Nanobody variants against holo-[acyl-carrier-protein] synthase

The starting design was a 122-residue nanobody (VHH) that sat with all three CDRs against a patch of helices and loops on bacterial holo-[acyl-carrier-protein] synthase. All structures and binding effects here were computed and would need confirming by experiment.

Target sequence: MITGSGIDIVEIKRLQQAIERWGDAFLKKVFTDKELAYSQGKRYPLQHLAARFAAKEAVFKAFGTNPKLNFKDIEISNDSYGRPYCSIKENMSPILLSMSHSHEYAVASAIIQEKKR

Starting design: QVQLVESGGGVVQPGRSLRLSCAASGFTISYYSVGWYRQAPGKQRELVASIDNILLRTNYADSVKGRFTISRDNSKNTMYLQMNSLKPEDTAVYYCATTRNTKLREGDVDHWGQGTQVTVSS

This is the structural model for those sequences.
Amino acid sequence: MITGSGIDIVEIKRLQQAIERWGDAFLKKVFTDKELAYSQGKRYPLQHLAARFAAKEAVFKAFGTNPKLNFKDIEISNDSYGRPYCSIKENMSPILLSMSHSHEYAVASAIIQEKKR
Amino acid sequence: QVQLVESGGGVVQPGRSLRLSCAASGFTISYYSVGWYRQAPGKQRELVASIDNILLRTNYADSVKGRFTISRDNSKNTMYLQMNSLKPEDTAVYYCATTRNTKLREGDVDHWGQGTQVTVSS
């Protein structure tokens, strides 16, 4: 059973502007070291960071209201096949994640499933 | 062991060109903001050119704009400085530098090269 869903789209230029204004302080507040390292290894790091930002937002929306959850608490990773997945400390519900990007936009969707007993 | 090794310096006449190379070993250059500094005798070290690691923007000192071009080849783990229309005031020791920060600033450099001399004289 699906218990929540969220979708988000991020304009990459807006993320670019935040980085231009706030630099490394912004990056370290929003992204984990693992997320930064993954994106920095890519041909277009900003697109990959924007996709992760969109994914975090999609997960937030899928959970609804959770004022104790910060962006860094939602870590976006890739498995050995390159597929994205999300890790949240102490979360027992499966989260299905999909994301994509172009030069201008990044989009992500998150579906939260009821955990099986 | 981490190293940056510059090459391509030398003595050239005004108006000529040189291409500096900086090969990195022990780390992956594409993860870093990278660039070139230079220091002439009796002067402070100045940033000549850089490439930001996330925004991928190139930056140049006003004195070299239009004459110098920074680039990198991630497959060779190497950065370059193409120096055209060289002038006597370009005479300096050139250093490559890298940082994990989004912008290259002298106080934040993680790795320095040992330097290569460029001399522009008749």

Numbering is sequential along each chain, with no antibody scheme. In CDR1, Y31 lay against target Q40 and G41. In CDR2, I54, L55 and L56 covered a largely hydrophobic surface including target I19, P45, L46 and L49, while R57 paired with target E20. In CDR3, N101 and T102 met target D24.

The first variant combined Y31H and N53M. Y31 had rested on target Q40 and G41, while N53 in CDR2 had grazed Q40 and P45. The predicted effect was weaker binding than the start. No reliable pose emerged, so contacts could not explain the loss.

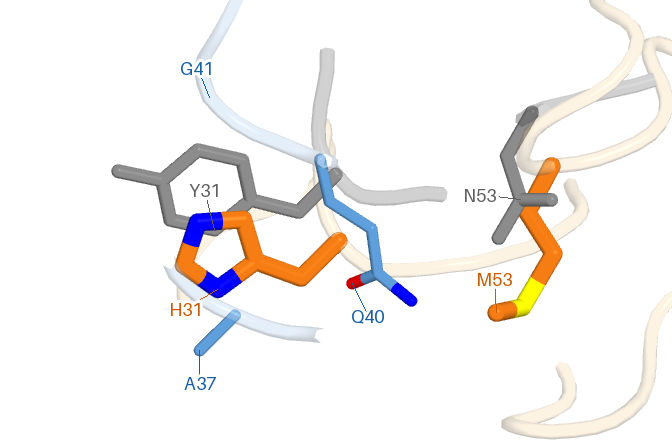
Y31H and N53M near target A37, Q40 and G41, with old side chains gray, new ones orange and target residues blue. The close-ups each come from a single predicted structure, whose polar contacts are dashed; some don't hold up in repeat predictions, and the text doesn't count them.

Y31P and N53S replaced the same two residues beside target Q40. Predicted binding was on par with the start, which remained the current lead. P31 touched only Q40, and S53 still brushed Q40 and P45, suggesting that the tyrosine ring was dispensable.

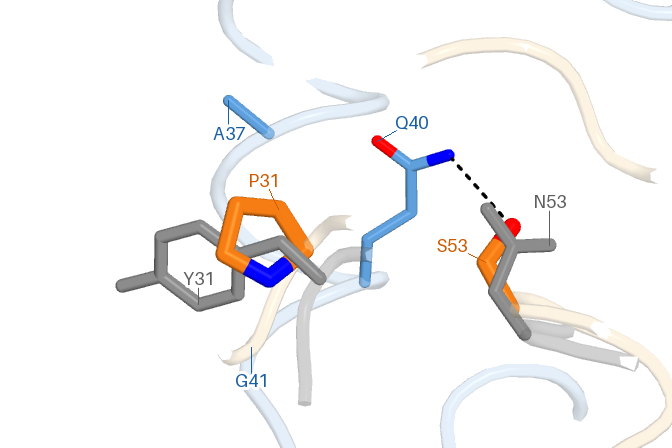
Y31P and N53S beside target A37, Q40 and G41.

L56T, R57E and N101I altered residues that had met target P45, E20 and D24, respectively. Together they pushed computed binding downward. The variant could not be placed with confidence. A glutamate facing target E20 may have been repelled, but no change was tested separately.

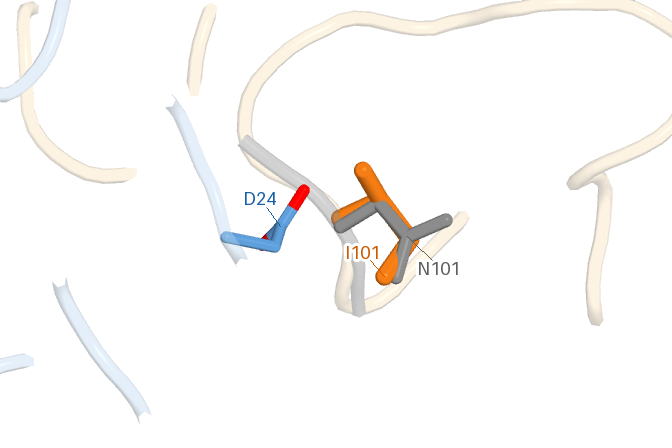
N101I near target D24, with the variant laid onto the earlier design's pose.

L56W, R57H and T102N replaced the contact with target P45, the salt bridge to E20 and the threonine hydrogen-bonded to D24. The prediction was far worse binding. With no dependable pose, added bulk and a lost charge pair were only possible causes.

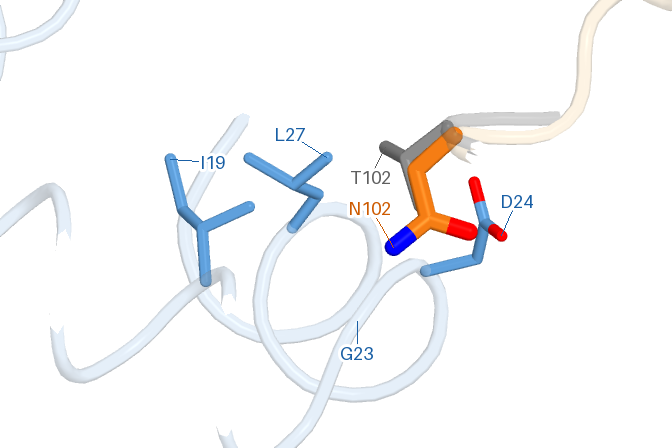
T102N overlaid on the earlier pose, with target I19, G23, D24 and L27.

Y31R alone exchanged the tyrosine lying on target Q40 and G41. It strengthened modelled binding and gave a new lead. R31 lay against target A37 and Q40, and binder T102 gained contact with target L27. The long, flexible arginine probably reached the helix at A37 more easily than the ring had.

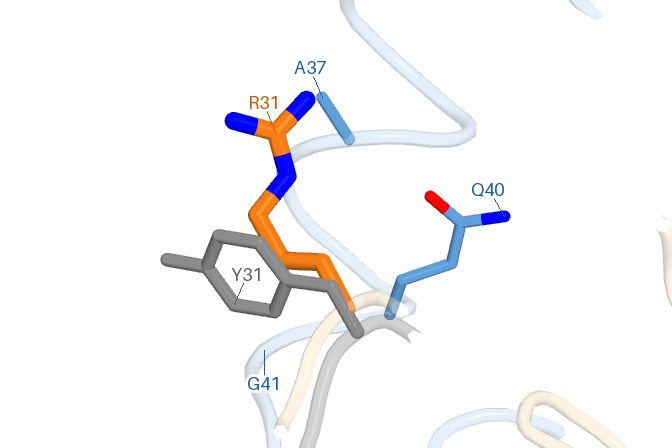
Y31R with target A37, Q40 and G41.

R57K, N101R and T102L came next. R57 had paired with target E20, N101 had touched D24, and T102 had met D24 and L27. Against the current lead, this variant was predicted to win on binding, and all three changes were carried forward. L102 nestled against target I19, G23 and L27 and kept the backbone hydrogen bond to D24. K57 only skimmed E20, and R101 stayed on D24, close to the like charge of target K28. Binder N53 and L55 also settled against target Q40 and E20, respectively. Better hydrophobic packing at 102 may have outweighed less favorable charge interactions, though the credit belonged to the set.

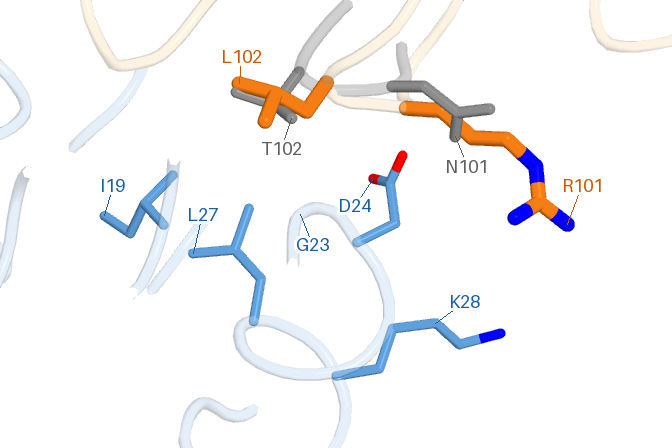
T102L and N101R with target I19, G23, D24, L27 and K28.

N53Y, R101H and K103N changed one residue resting on target Q40, one on D24 and one just reaching D24. Their computed effect was to weaken binding greatly. No trustworthy pose was found. Tyrosine may have been too large at 53, but the CDR3 changes could also have been responsible.

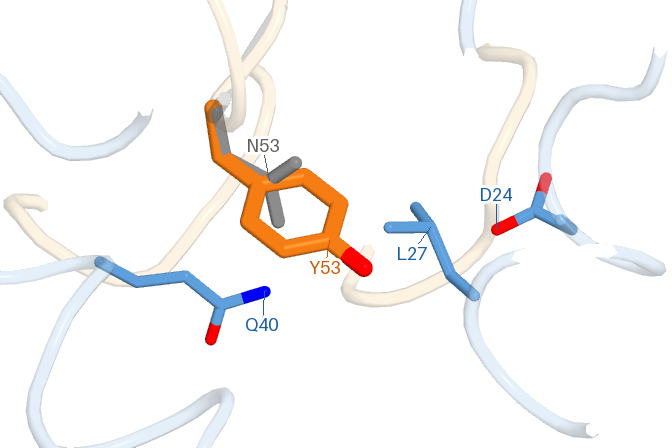
N53Y superposed on the earlier pose, near target D24, L27 and Q40.

I54V and L55Q altered the middle of CDR2, where I54 had touched target Q40 and L49, and L55 had covered I19, E20 and L46. Predicted binding was far worse than that of the current lead, and the pose was uncertain. Shortening one side chain and making the other polar plausibly left the target's hydrophobic surface poorly covered.

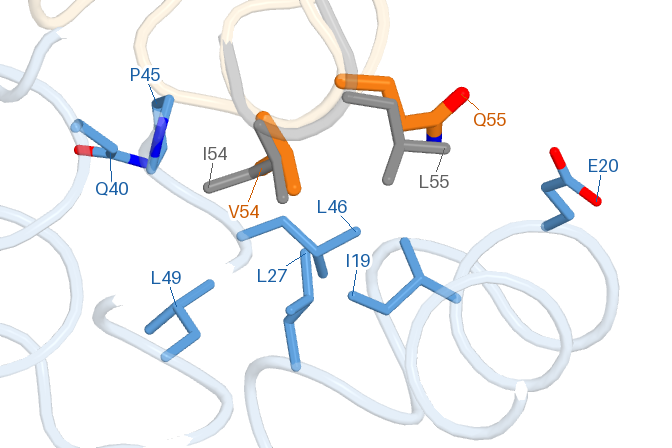
I54V and L55Q laid onto the earlier pose, among target I19, E20, Q40, L46 and L49.

L102H replaced the leucine lying on target I19, G23 and L27. It moved expected binding downward. H102 kept I19, L27 and the backbone bond to D24 but lost G23. The polar ring was probably a poorer match for this nonpolar spot.

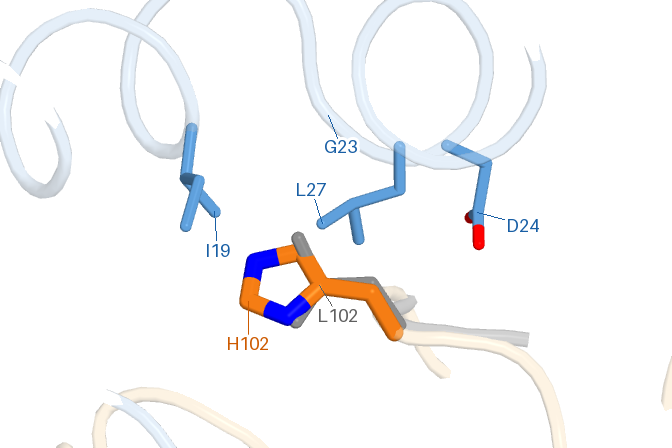
L102H with target I19, G23, D24 and L27.

L55V and L56F exchanged the leucine on target I19, E20 and L46 and its neighbor on P45. The computed verdict was worse binding. V55 touched target Q16 and L46 but no longer I19 or E20, while F56 stayed on P45. Valine's shorter reach was a plausible cause, although F56 may have contributed.

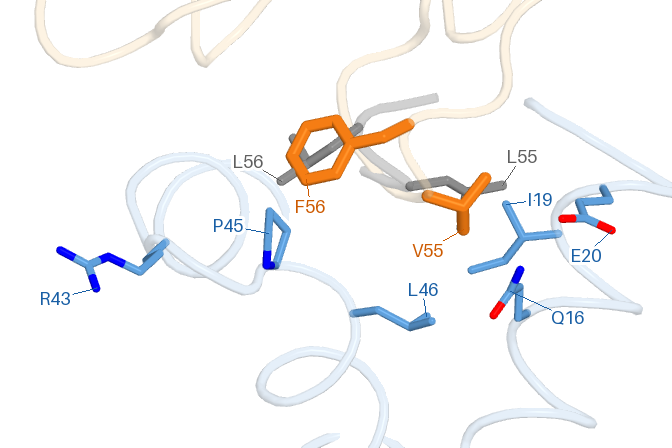
L55V and L56F with target Q16, I19, E20, P45 and L46.

L55F alone put a ring in place of the leucine on target I19, E20 and L46. It sharply weakened predicted binding, and no convincing pose remained. Taken with the valine and glutamine variants, this suggested that the site needed leucine's shape as well as its hydrophobicity.

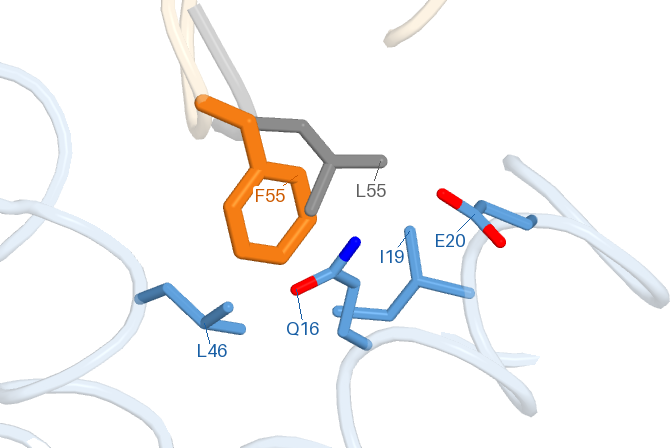
L55F overlaid on the earlier pose, beside target Q16, I19, E20 and L46.

I54F and L102F introduced two rings. I54 had contacted target Q40 and L49, and L102 had contacted I19, G23 and L27. Against the current lead, the pair was predicted to lose heavily. F54 added target L27 and L36, while F102 lost L27 and touched E20 instead. The two rings may have competed for the space around L27.

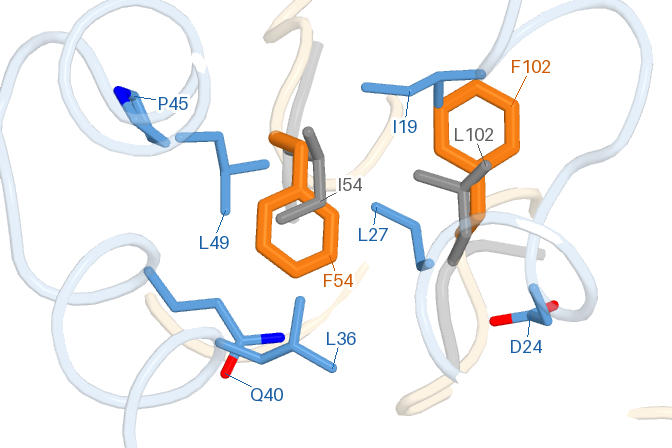
I54F and L102F among target I19, D24, L27, L36, Q40 and L49.

R31D reversed the charge of the residue then resting on target Q40. The modelled effect was much weaker binding, with no reliable pose. A short, acidic side chain presumably could not stand in for arginine's reach and positive charge.

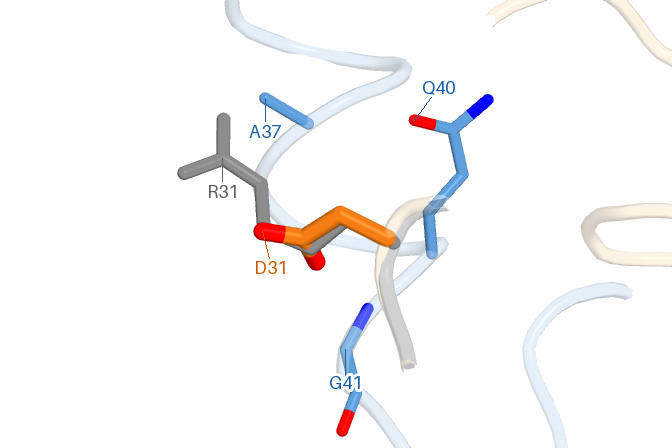
R31D superposed on the earlier pose, near target A37, Q40 and G41.

D52N and L102F paired a CDR2 position that had no steady target contact with the leucine on target I19, G23 and L27. Predicted binding was better than that of the current lead, and both changes were kept. N52 likewise made no lasting contact. F102 held all three packing partners and the backbone bond to target D24, and binder K103 gained its own backbone bond to D24. With isoleucine at 54, the ring probably had room to cover the patch more fully.

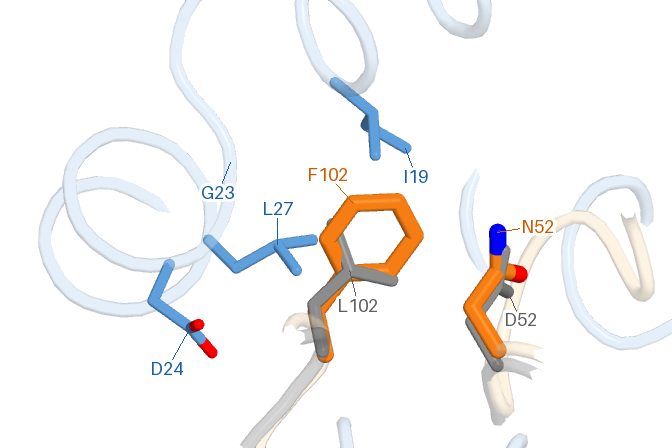
L102F and D52N with target I19, G23, D24 and L27.

F102L returned the residue on target I19, G23 and L27 to leucine while retaining N52. It drove computed binding far downward. L102 touched the same residues, and binder R31 even gained target G41, so the contacts alone did not explain the drop. The reversal did isolate phenylalanine as important in this background, perhaps because its broader face fitted more snugly.

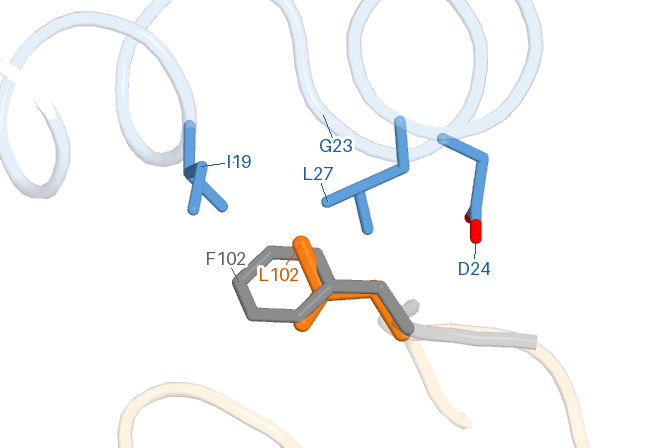
F102L with target I19, G23, D24 and L27.

N53W enlarged the residue lying against target Q40. The prediction was far worse binding. W53 touched target S39, Q40 and P45, binder I54 gained target L27 and L46, and binder R100 formed a backbone hydrogen bond to Q40, but binder L56 lost P45. The indole may have displaced L56 and strained the loop despite the added contacts.

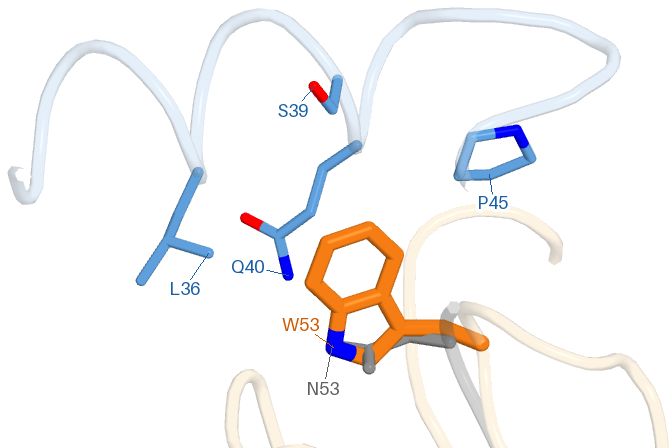
N53W with target L36, S39, Q40 and P45.

The best design overall was the lead obtained with D52N and L102F. It differed from the start by Y31R, D52N, R57K, N101R and T102F and was predicted to bind far better, with moderate confidence in its modelled interface.

Final design: QVQLVESGGGVVQPGRSLRLSCAASGFTISRYSVGWYRQAPGKQRELVASINNILLKTNYADSVKGRFTISRDNSKNTMYLQMNSLKPEDTAVYYCATTRRFKLREGDVDHWGQGTQVTVSS

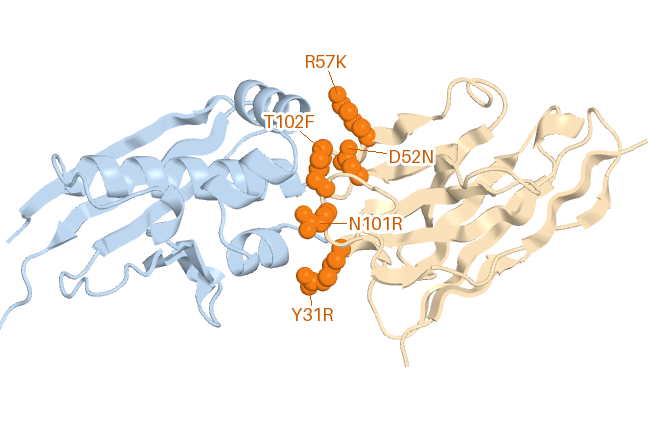
The whole final complex, with the target pale blue, the binder pale orange and side chains that differ from the start as orange spheres.

The predictions favored a binder with a closely fitted hydrophobic center and polar edges. At binder position 102, phenylalanine on target I19, G23 and L27 did best, ahead of leucine, while histidine fell behind leucine. The backbones of F102 and K103 held target D24. In CDR2, the favored arrangement kept I54 on target L49, L55 on Q16, I19, E20 and L46, and L56 on P45. At the edges, it placed arginine at 31, hydrogen-bonded to the backbone of target A37, a small polar residue at 53 beside target Q40, and a positive residue at 57, where the final lysine formed a salt bridge with target E20.

Single changes argued against aspartate at 31, tryptophan at 53, phenylalanine at 55 and histidine at 102. Less directly, combined changes argued against other large residues at 53, smaller or polar residues at 54 to 56, loss of the positive charge at 57, and rings at both 54 and 102.